Engineer: What surface does the binder cover?

Analyst: A mostly helical patch, with some adjoining loops, on a YpoC-like domain-containing protein from Mammaliicoccus. The structures and outcomes are all computed, and only experiments could confirm them.

Engineer: The target sequence is: MIEKQDFIELEEQIEPLVINKQLKSDHAHQLLDQYYALIIGYIEQINQIDKFDISEISNYPVIPMNFEERYQYINDRIYHFMGYRQMVTLKDELIKMNARYQLKLKREAKLKQGD

The starting nanobody is: QLQLVESGGGLVQAGGSMRLSCAASGFISRYLVGWHRQAPGKQRELVAKIIAENPFYDDSVKGRFTISRDNTKNTVYLQMNSLKVEDTAVYYCAAKDLLSRDNEPYWGQGTQVTVSS

Here is the predicted structure of the unmutated complex.
Amino acid sequence: MIEKQDFIELEEQIEPLVINKQLKSDHAHQLLDQYYALIIGYIEQINQIDKFDISEISNYPVIPMNFEERYQYINDRIYHFMGYRQMVTLKDELIKMNARYQLKLKREAKLKQGD
Amino acid sequence: QLQLVESGGGLVQAGGSMRLSCAASGFISRYLVGWHRQAPGKQRELVAKIIAENPFYDDSVKGRFTISRDNTKNTVYLQMNSLKVEDTAVYYCAAKDLLSRDNEPYWGQGTQVTVSS
């Protein structure tokens, strides 16, 4: 199960490499690959899907605004600091959106049981 | 377990082209998929890798090789153009599930590419 702490743990290792402009190393690439995988895995987890598919995102209840454009932006720049920054922003948005979505589901379930 | 099967290798003259295929037995859309090669007496080295739609190339092949994938066939390709004798090697496909704690890649059995002068 992917949690906020999993992102933070990678960010603590990536941020020094961003600051020192060391994103071209094999080590940096491994961390960025893992961070990207966490983003995709989190989308799968919070939307209860087995496999992320960019062509199906209109069917995902928890998906950020302008996601297709942002996804392409990230894919073009995974090993660039601007791509990393977008991934961090996206992670923050996904966490917030999932929190709101879980509250919505809890309220809807309570109303069904009362009715 | 994921199984990978390489194909498309063979003999080709220098300056020629060849396309390798790596067919997977399961979904690989979120995997890091790479092509590695091993020449006689050398260590296996990364040639190209792809995650999602983002390719990366070793400097020795940049501009000559193109990695791509077809999600409908669970297949990754390596298009090799302007081949040189030094490209002669056994080429291996590897796939790594970065969400797995094991973190060990799955490997194919390899396909021989021989470039003659």

Numbering runs sequentially along each chain, with no antibody scheme, and mutations are always in the binder. Round one is R30H/Y31G/L32Y/A52L. In CDR1, R30 forms a salt bridge with target E44, Y31 has no stable contact and L32 grazes target D33. In CDR2, A52 rests against target Y36. What happens?

Analyst: The design ranks better, and all four mutations carry forward. The binder shifts, H30 hydrogen-bonds to target E44, and L52 spreads across target Y36, A37 and I40, while G31 and Y32 make little or no contact. Binder K49 gains a hydrogen bond to target Y79, and binder E53 a salt bridge with target K51. Leucine plausibly buries more nonpolar surface, but no single mutation can take the credit.

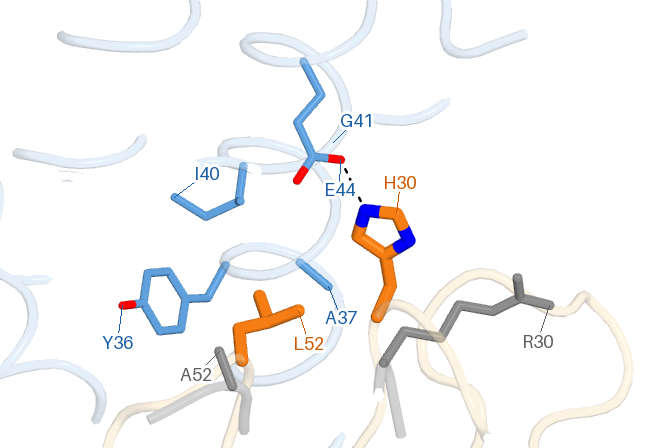
A52L and R30H near target Y36, I40 and E44, with old side chains gray, new ones orange and target residues blue. These views use one predicted model apiece and draw its polar contacts as dashes; the text follows the consensus of the predictions, so the two can differ.

Engineer: Round two is L52D/N54S/L98H/N103R. L52 covers that nonpolar patch, and N54 hydrogen-bonds to target Y36, Y71 and N75. In CDR3, L98 lies against target D33 and A37, and N103 brushes target Q34.

Analyst: It ranks far worse, with no reliable placement of the binder. Burying aspartate's charge could be costly, though the other mutations may also contribute.

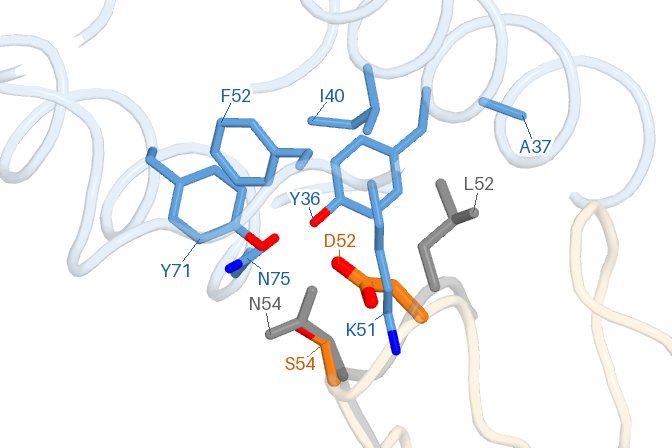
L52D and N54S with target Y36, I40, Y71 and N75.

Engineer: What about K49L/I51Y/L98W/L99Y? K49 pairs with target D33 and bonds to Y79. I51 touches target D33 and Y36, L98 target D33 and A37, and L99 target A37 and L38.

Analyst: This is expected to hurt badly, and no convincing complex emerges. Losing a salt bridge while crowding three aromatic rings against a helix is a possible cause.

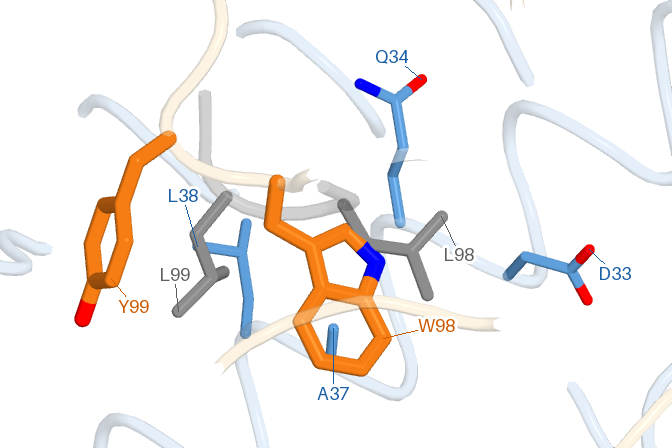
L98W and L99Y with target D33, Q34, A37 and L38.

Engineer: Next is H30K/K49F/N54K/L98K. H30 bonds to target E44, K49 to target D33 and Y79, and N54 to target Y36, Y71 and N75, while L98 covers target D33 and A37.

Analyst: The variant ranks far worse, and its position is too uncertain to read contacts from. The new lysines may be hard to bury, and target D33 loses its original partner.

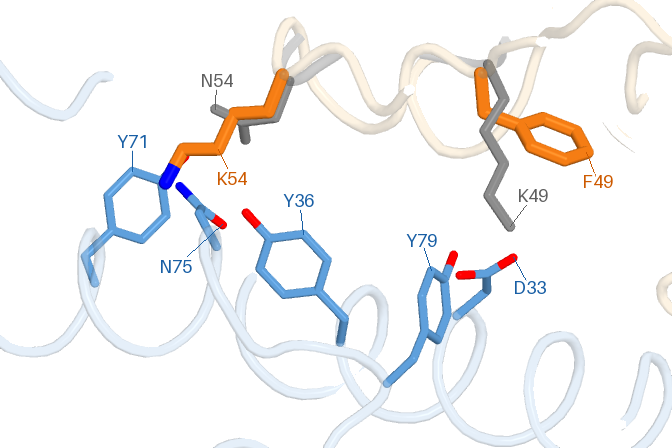
N54K and K49F with target D33, Y36, N75 and Y79.

Engineer: And L99F alone? That leucine sits on target A37 and L38.

Analyst: It ranks worse. Phenylalanine keeps both contacts and also reaches target I2, so the contacts don't explain the decline.

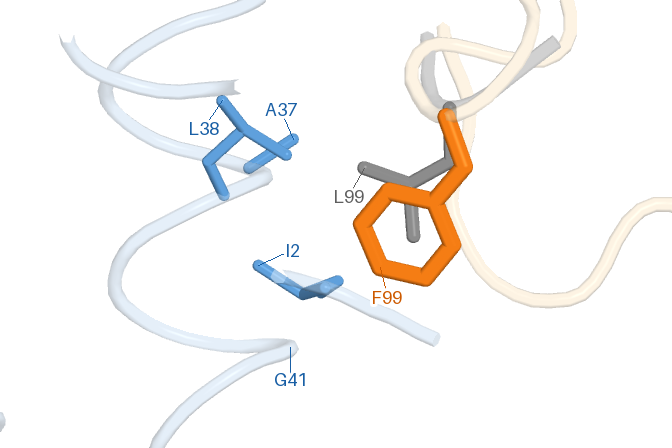
L99F with target I2, A37 and L38.

Engineer: Round six is K49H, at the lysine that links to target D33 and Y79.

Analyst: That alone ranks far worse, leaving no dependable binding arrangement. Histidine is shorter and mostly neutral, so it probably cannot replace lysine's salt bridge to the aspartate.

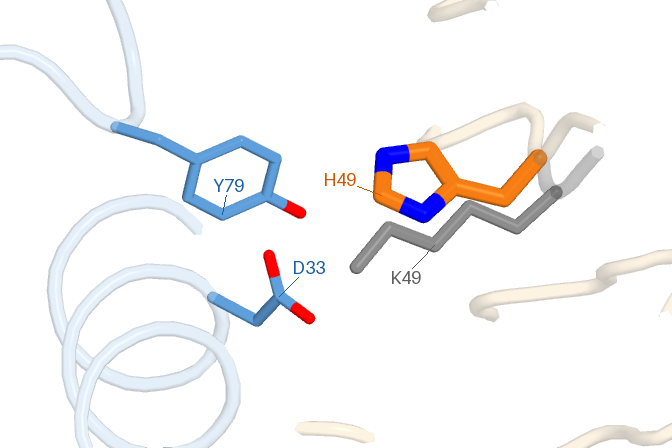
K49H with target D33 and Y79.

Engineer: How does N54D fare, given the asparagine's hydrogen bonds to target Y36, Y71 and N75?

Analyst: It ranks about level with the best design so far and isn't kept. Aspartate retains the bonds to both tyrosines and drops the one to target N75, suggesting that bond adds little.

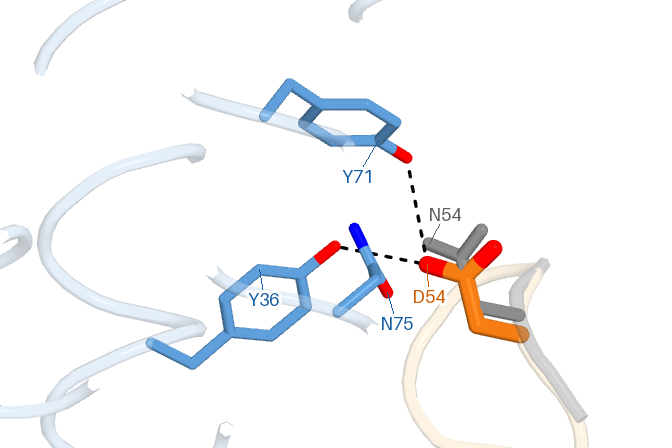
N54D with target Y36, Y71 and N75.

Engineer: Then E53D, in CDR2. The glutamate lies against target K51 and forms a salt bridge with it.

Analyst: The ranking is essentially unchanged, and E53 stays. The shorter aspartate has no persistent contact, while binder N54 and F56 gain packing against target N75 and Y79, respectively. The salt bridge seems dispensable.

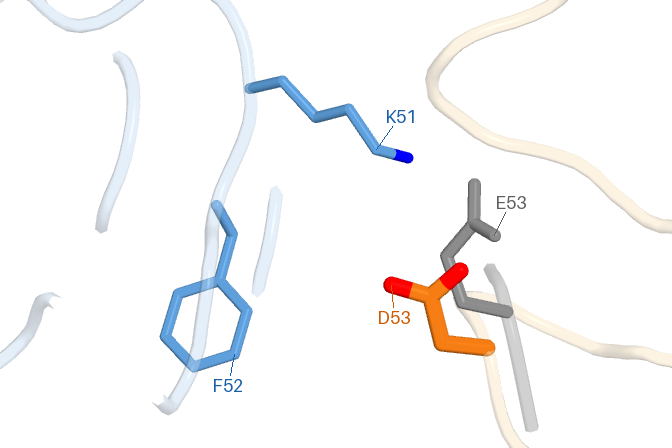
E53D with target K51 and F52.

Engineer: Round nine is I51L/E53S/F56Y/L98P. I51 touches target D33 and Y36, E53 pairs with target K51, F56 meets target I78, and L98 covers target D33 and A37.

Analyst: Together they rank far worse, and the binder cannot be placed with confidence. Proline might distort CDR3, but this round doesn't separate the four effects.

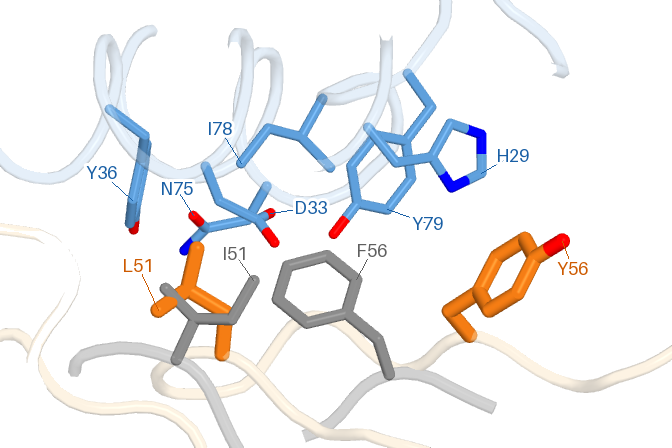
I51L and F56Y with target D33, Y36, I78 and Y79.

Engineer: What does L98A do, at the leucine over target D33 and A37?

Analyst: It is expected to hurt. There is no trustworthy pose to inspect, but alanine presumably covers too little of the helix.

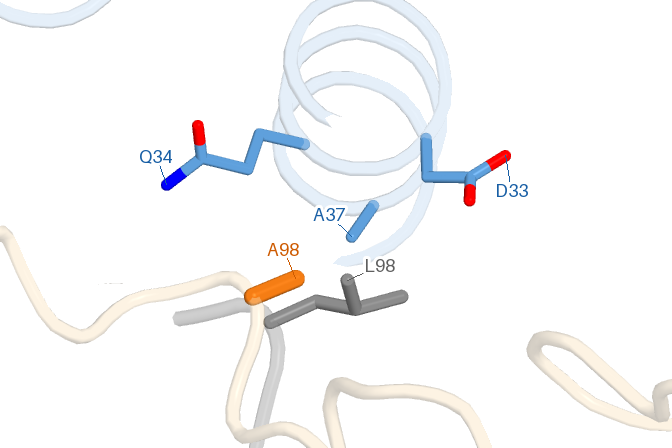
L98A with target D33, Q34 and A37.

Engineer: And N54A, at the asparagine bonded to target Y36, Y71 and N75?

Analyst: It ranks far better and becomes the best design so far. The binder repositions, and A54 nestles against target N75 and I78. In CDR1, F27 regains target K51, S29 hydrogen-bonds to target E44, and H30 reaches target A37, although binder K49 loses its bond to target Y79. Buried polar groups must shed water, so asparagine's bonds may have barely repaid that cost, and a methyl group may let the whole binder sit better.

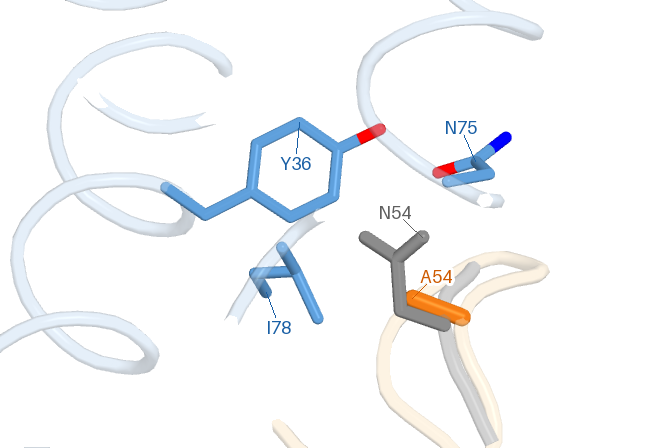
N54A with target Y36, N75 and I78.

Engineer: On that design comes H30I/I51L/F56W/L99V. H30 contacts target A37 and E44, I51 target D33 and Y36, F56 now target H29 and Y79, and L99 target A37 and L38.

Analyst: The combination ranks far worse. The pose moves, and neither I30 nor V99 holds a stable contact. L51 keeps the same partners, while W56 retains only target Y79. Losing both CDR1 hydrogen bonds to target E44, along with CDR3 packing, probably contributes.

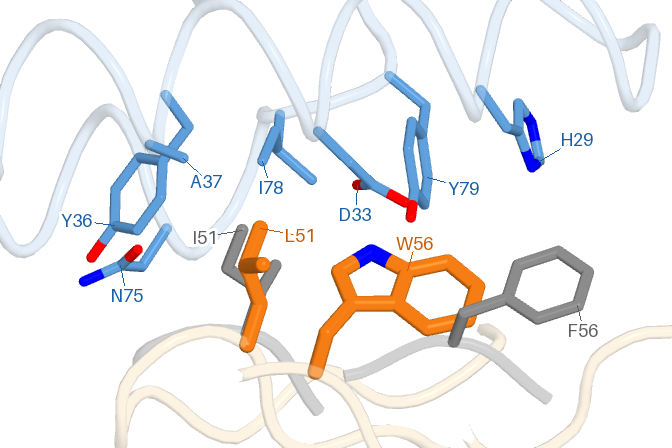
I51L and F56W with target H29, D33, Y36 and Y79.

Engineer: Round thirteen is K49P/I51L/E53R/L99I. K49 pairs with target D33, I51 and L99 touch the helix as before, and E53 now rests on target Y71 and N75.

Analyst: It is expected to hurt greatly, and no clear pose results. Removing the lysine is a likely cause, given K49H, though it isn't isolated here.

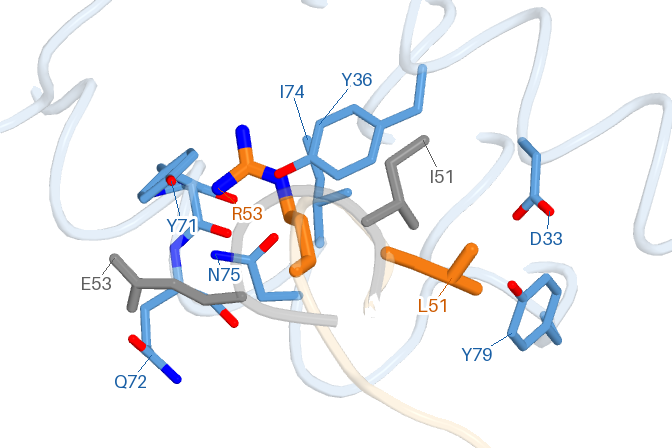
E53R and I51L with target D33, Y36, Y71 and N75.

Engineer: What of S29D/L52V/E53G/F56Y? S29 bonds to target E44, and L52 touches target Y36, I40 and Y71. E53 meets target Y71 and N75, and F56 target H29 and Y79.

Analyst: That set ranks far worse. D29 loses the hydrogen bond, V52 touches target A37 and I40 but neither tyrosine, G53 only skims target Y71, and Y56 lies on target I78 and Y79. Repulsion from target E44 and thinner CDR2 packing could both matter.

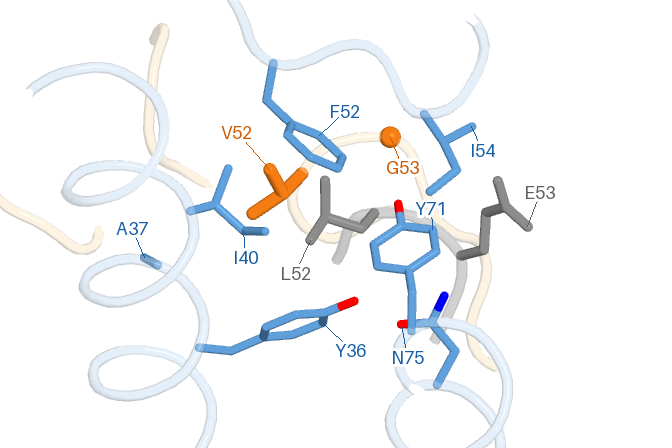
L52V and E53G with target Y36, I40, Y71 and N75.

Engineer: Now I51L by itself, where isoleucine contacts target D33 and Y36.

Analyst: This ranks better and is kept. Leucine has the same partners, so contacts alone don't explain it. Moving the branch away from the backbone may ease the fit. The earlier combinations containing I51L evidently said little about its own effect.

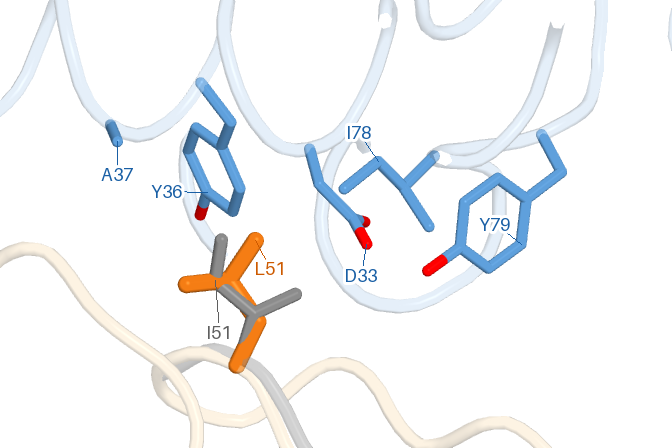
I51L with target D33, Y36 and Y79.

Engineer: Round sixteen is E53D again, with the glutamate now against target Y71 and N75.

Analyst: Here it ranks worse. D53 touches and hydrogen-bonds to target Y71 but leaves N75. Binder L52 also loses target Y71, and A54 loses target I78. Glutamate's length seems to matter in this pose, although it made little difference in the earlier one.

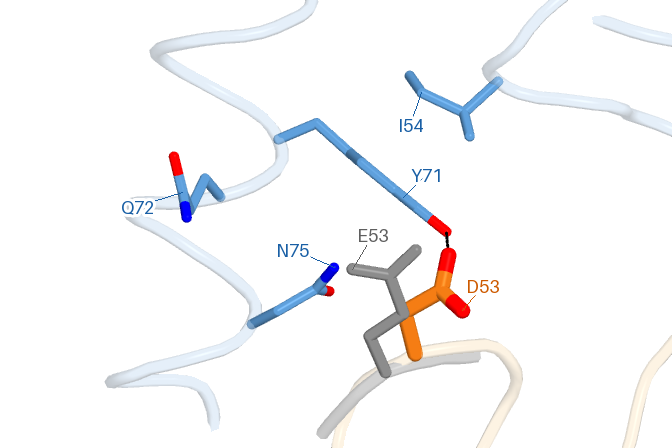
E53D with target Y71, Q72 and N75.

Engineer: And L51V, at the leucine against target D33 and Y36?

Analyst: Valine is expected to hurt. It keeps target D33 but loses Y36, and binder S29 no longer bonds to target E44. Binder K49 gains hydrogen bonds to target H29 and Y79, apparently without compensating. Valine is probably too short to reach the Y36 ring.

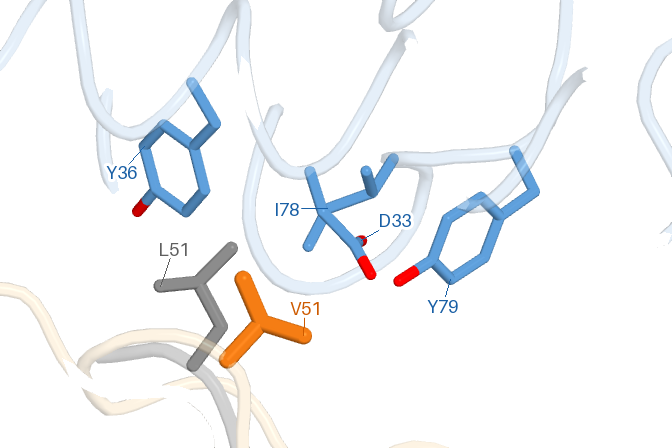
L51V with target D33, Y36 and Y79.

Engineer: What about L98A on this design? L98 covers target D33 and A37, and its backbone hydrogen-bonds to target Q34.

Analyst: It ranks far worse. Alanine only grazes those three residues, and binder S29, H30 and L52 lose contacts too. Leucine's bulk likely helps seat the other loops.

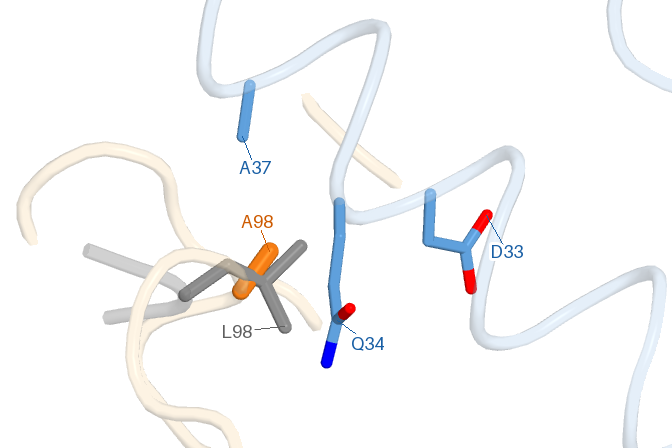
L98A beside target D33, Q34 and A37.

Engineer: Which design is best overall?

Analyst: The one from round fifteen, carrying R30H/Y31G/L32Y/I51L/A52L/N54A. It ranks far better than the start, and its interface is predicted with confidence.

Its sequence is: QLQLVESGGGLVQAGGSMRLSCAASGFISHGYVGWHRQAPGKQRELVAKILLEAPFYDDSVKGRFTISRDNTKNTVYLQMNSLKVEDTAVYYCAAKDLLSRDNEPYWGQGTQVTVSS

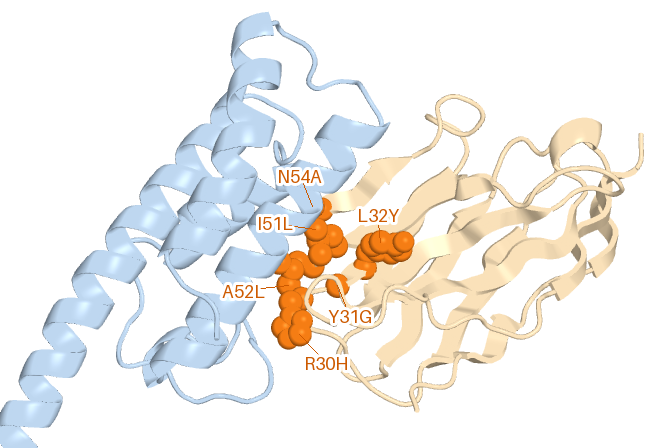
The final complex, with the target pale blue, the binder pale orange and side chains that differ from the start as orange spheres.

Engineer: So what does this target want from a binder?

Analyst: The predictions favor leucines along the target helix from D33 to I40: binder L51 and L52 around target Y36, and binder L98 and L99 around target A37. They also favor small, nonpolar alanine at binder position 54, beside target N75 and I78. The preferred polar anchors are binder K49 for target D33, and binder S29 and H30 for target E44, though those two are never changed alone. In the final pose, glutamate suits binder position 53, against target Y71 and N75.

They argue against replacing the binder's K49, shortening its side chains at 51, 53 or 98, or putting phenylalanine at 99. On this surface, a close fit appears to count for more than extra hydrogen bonds or sheer size.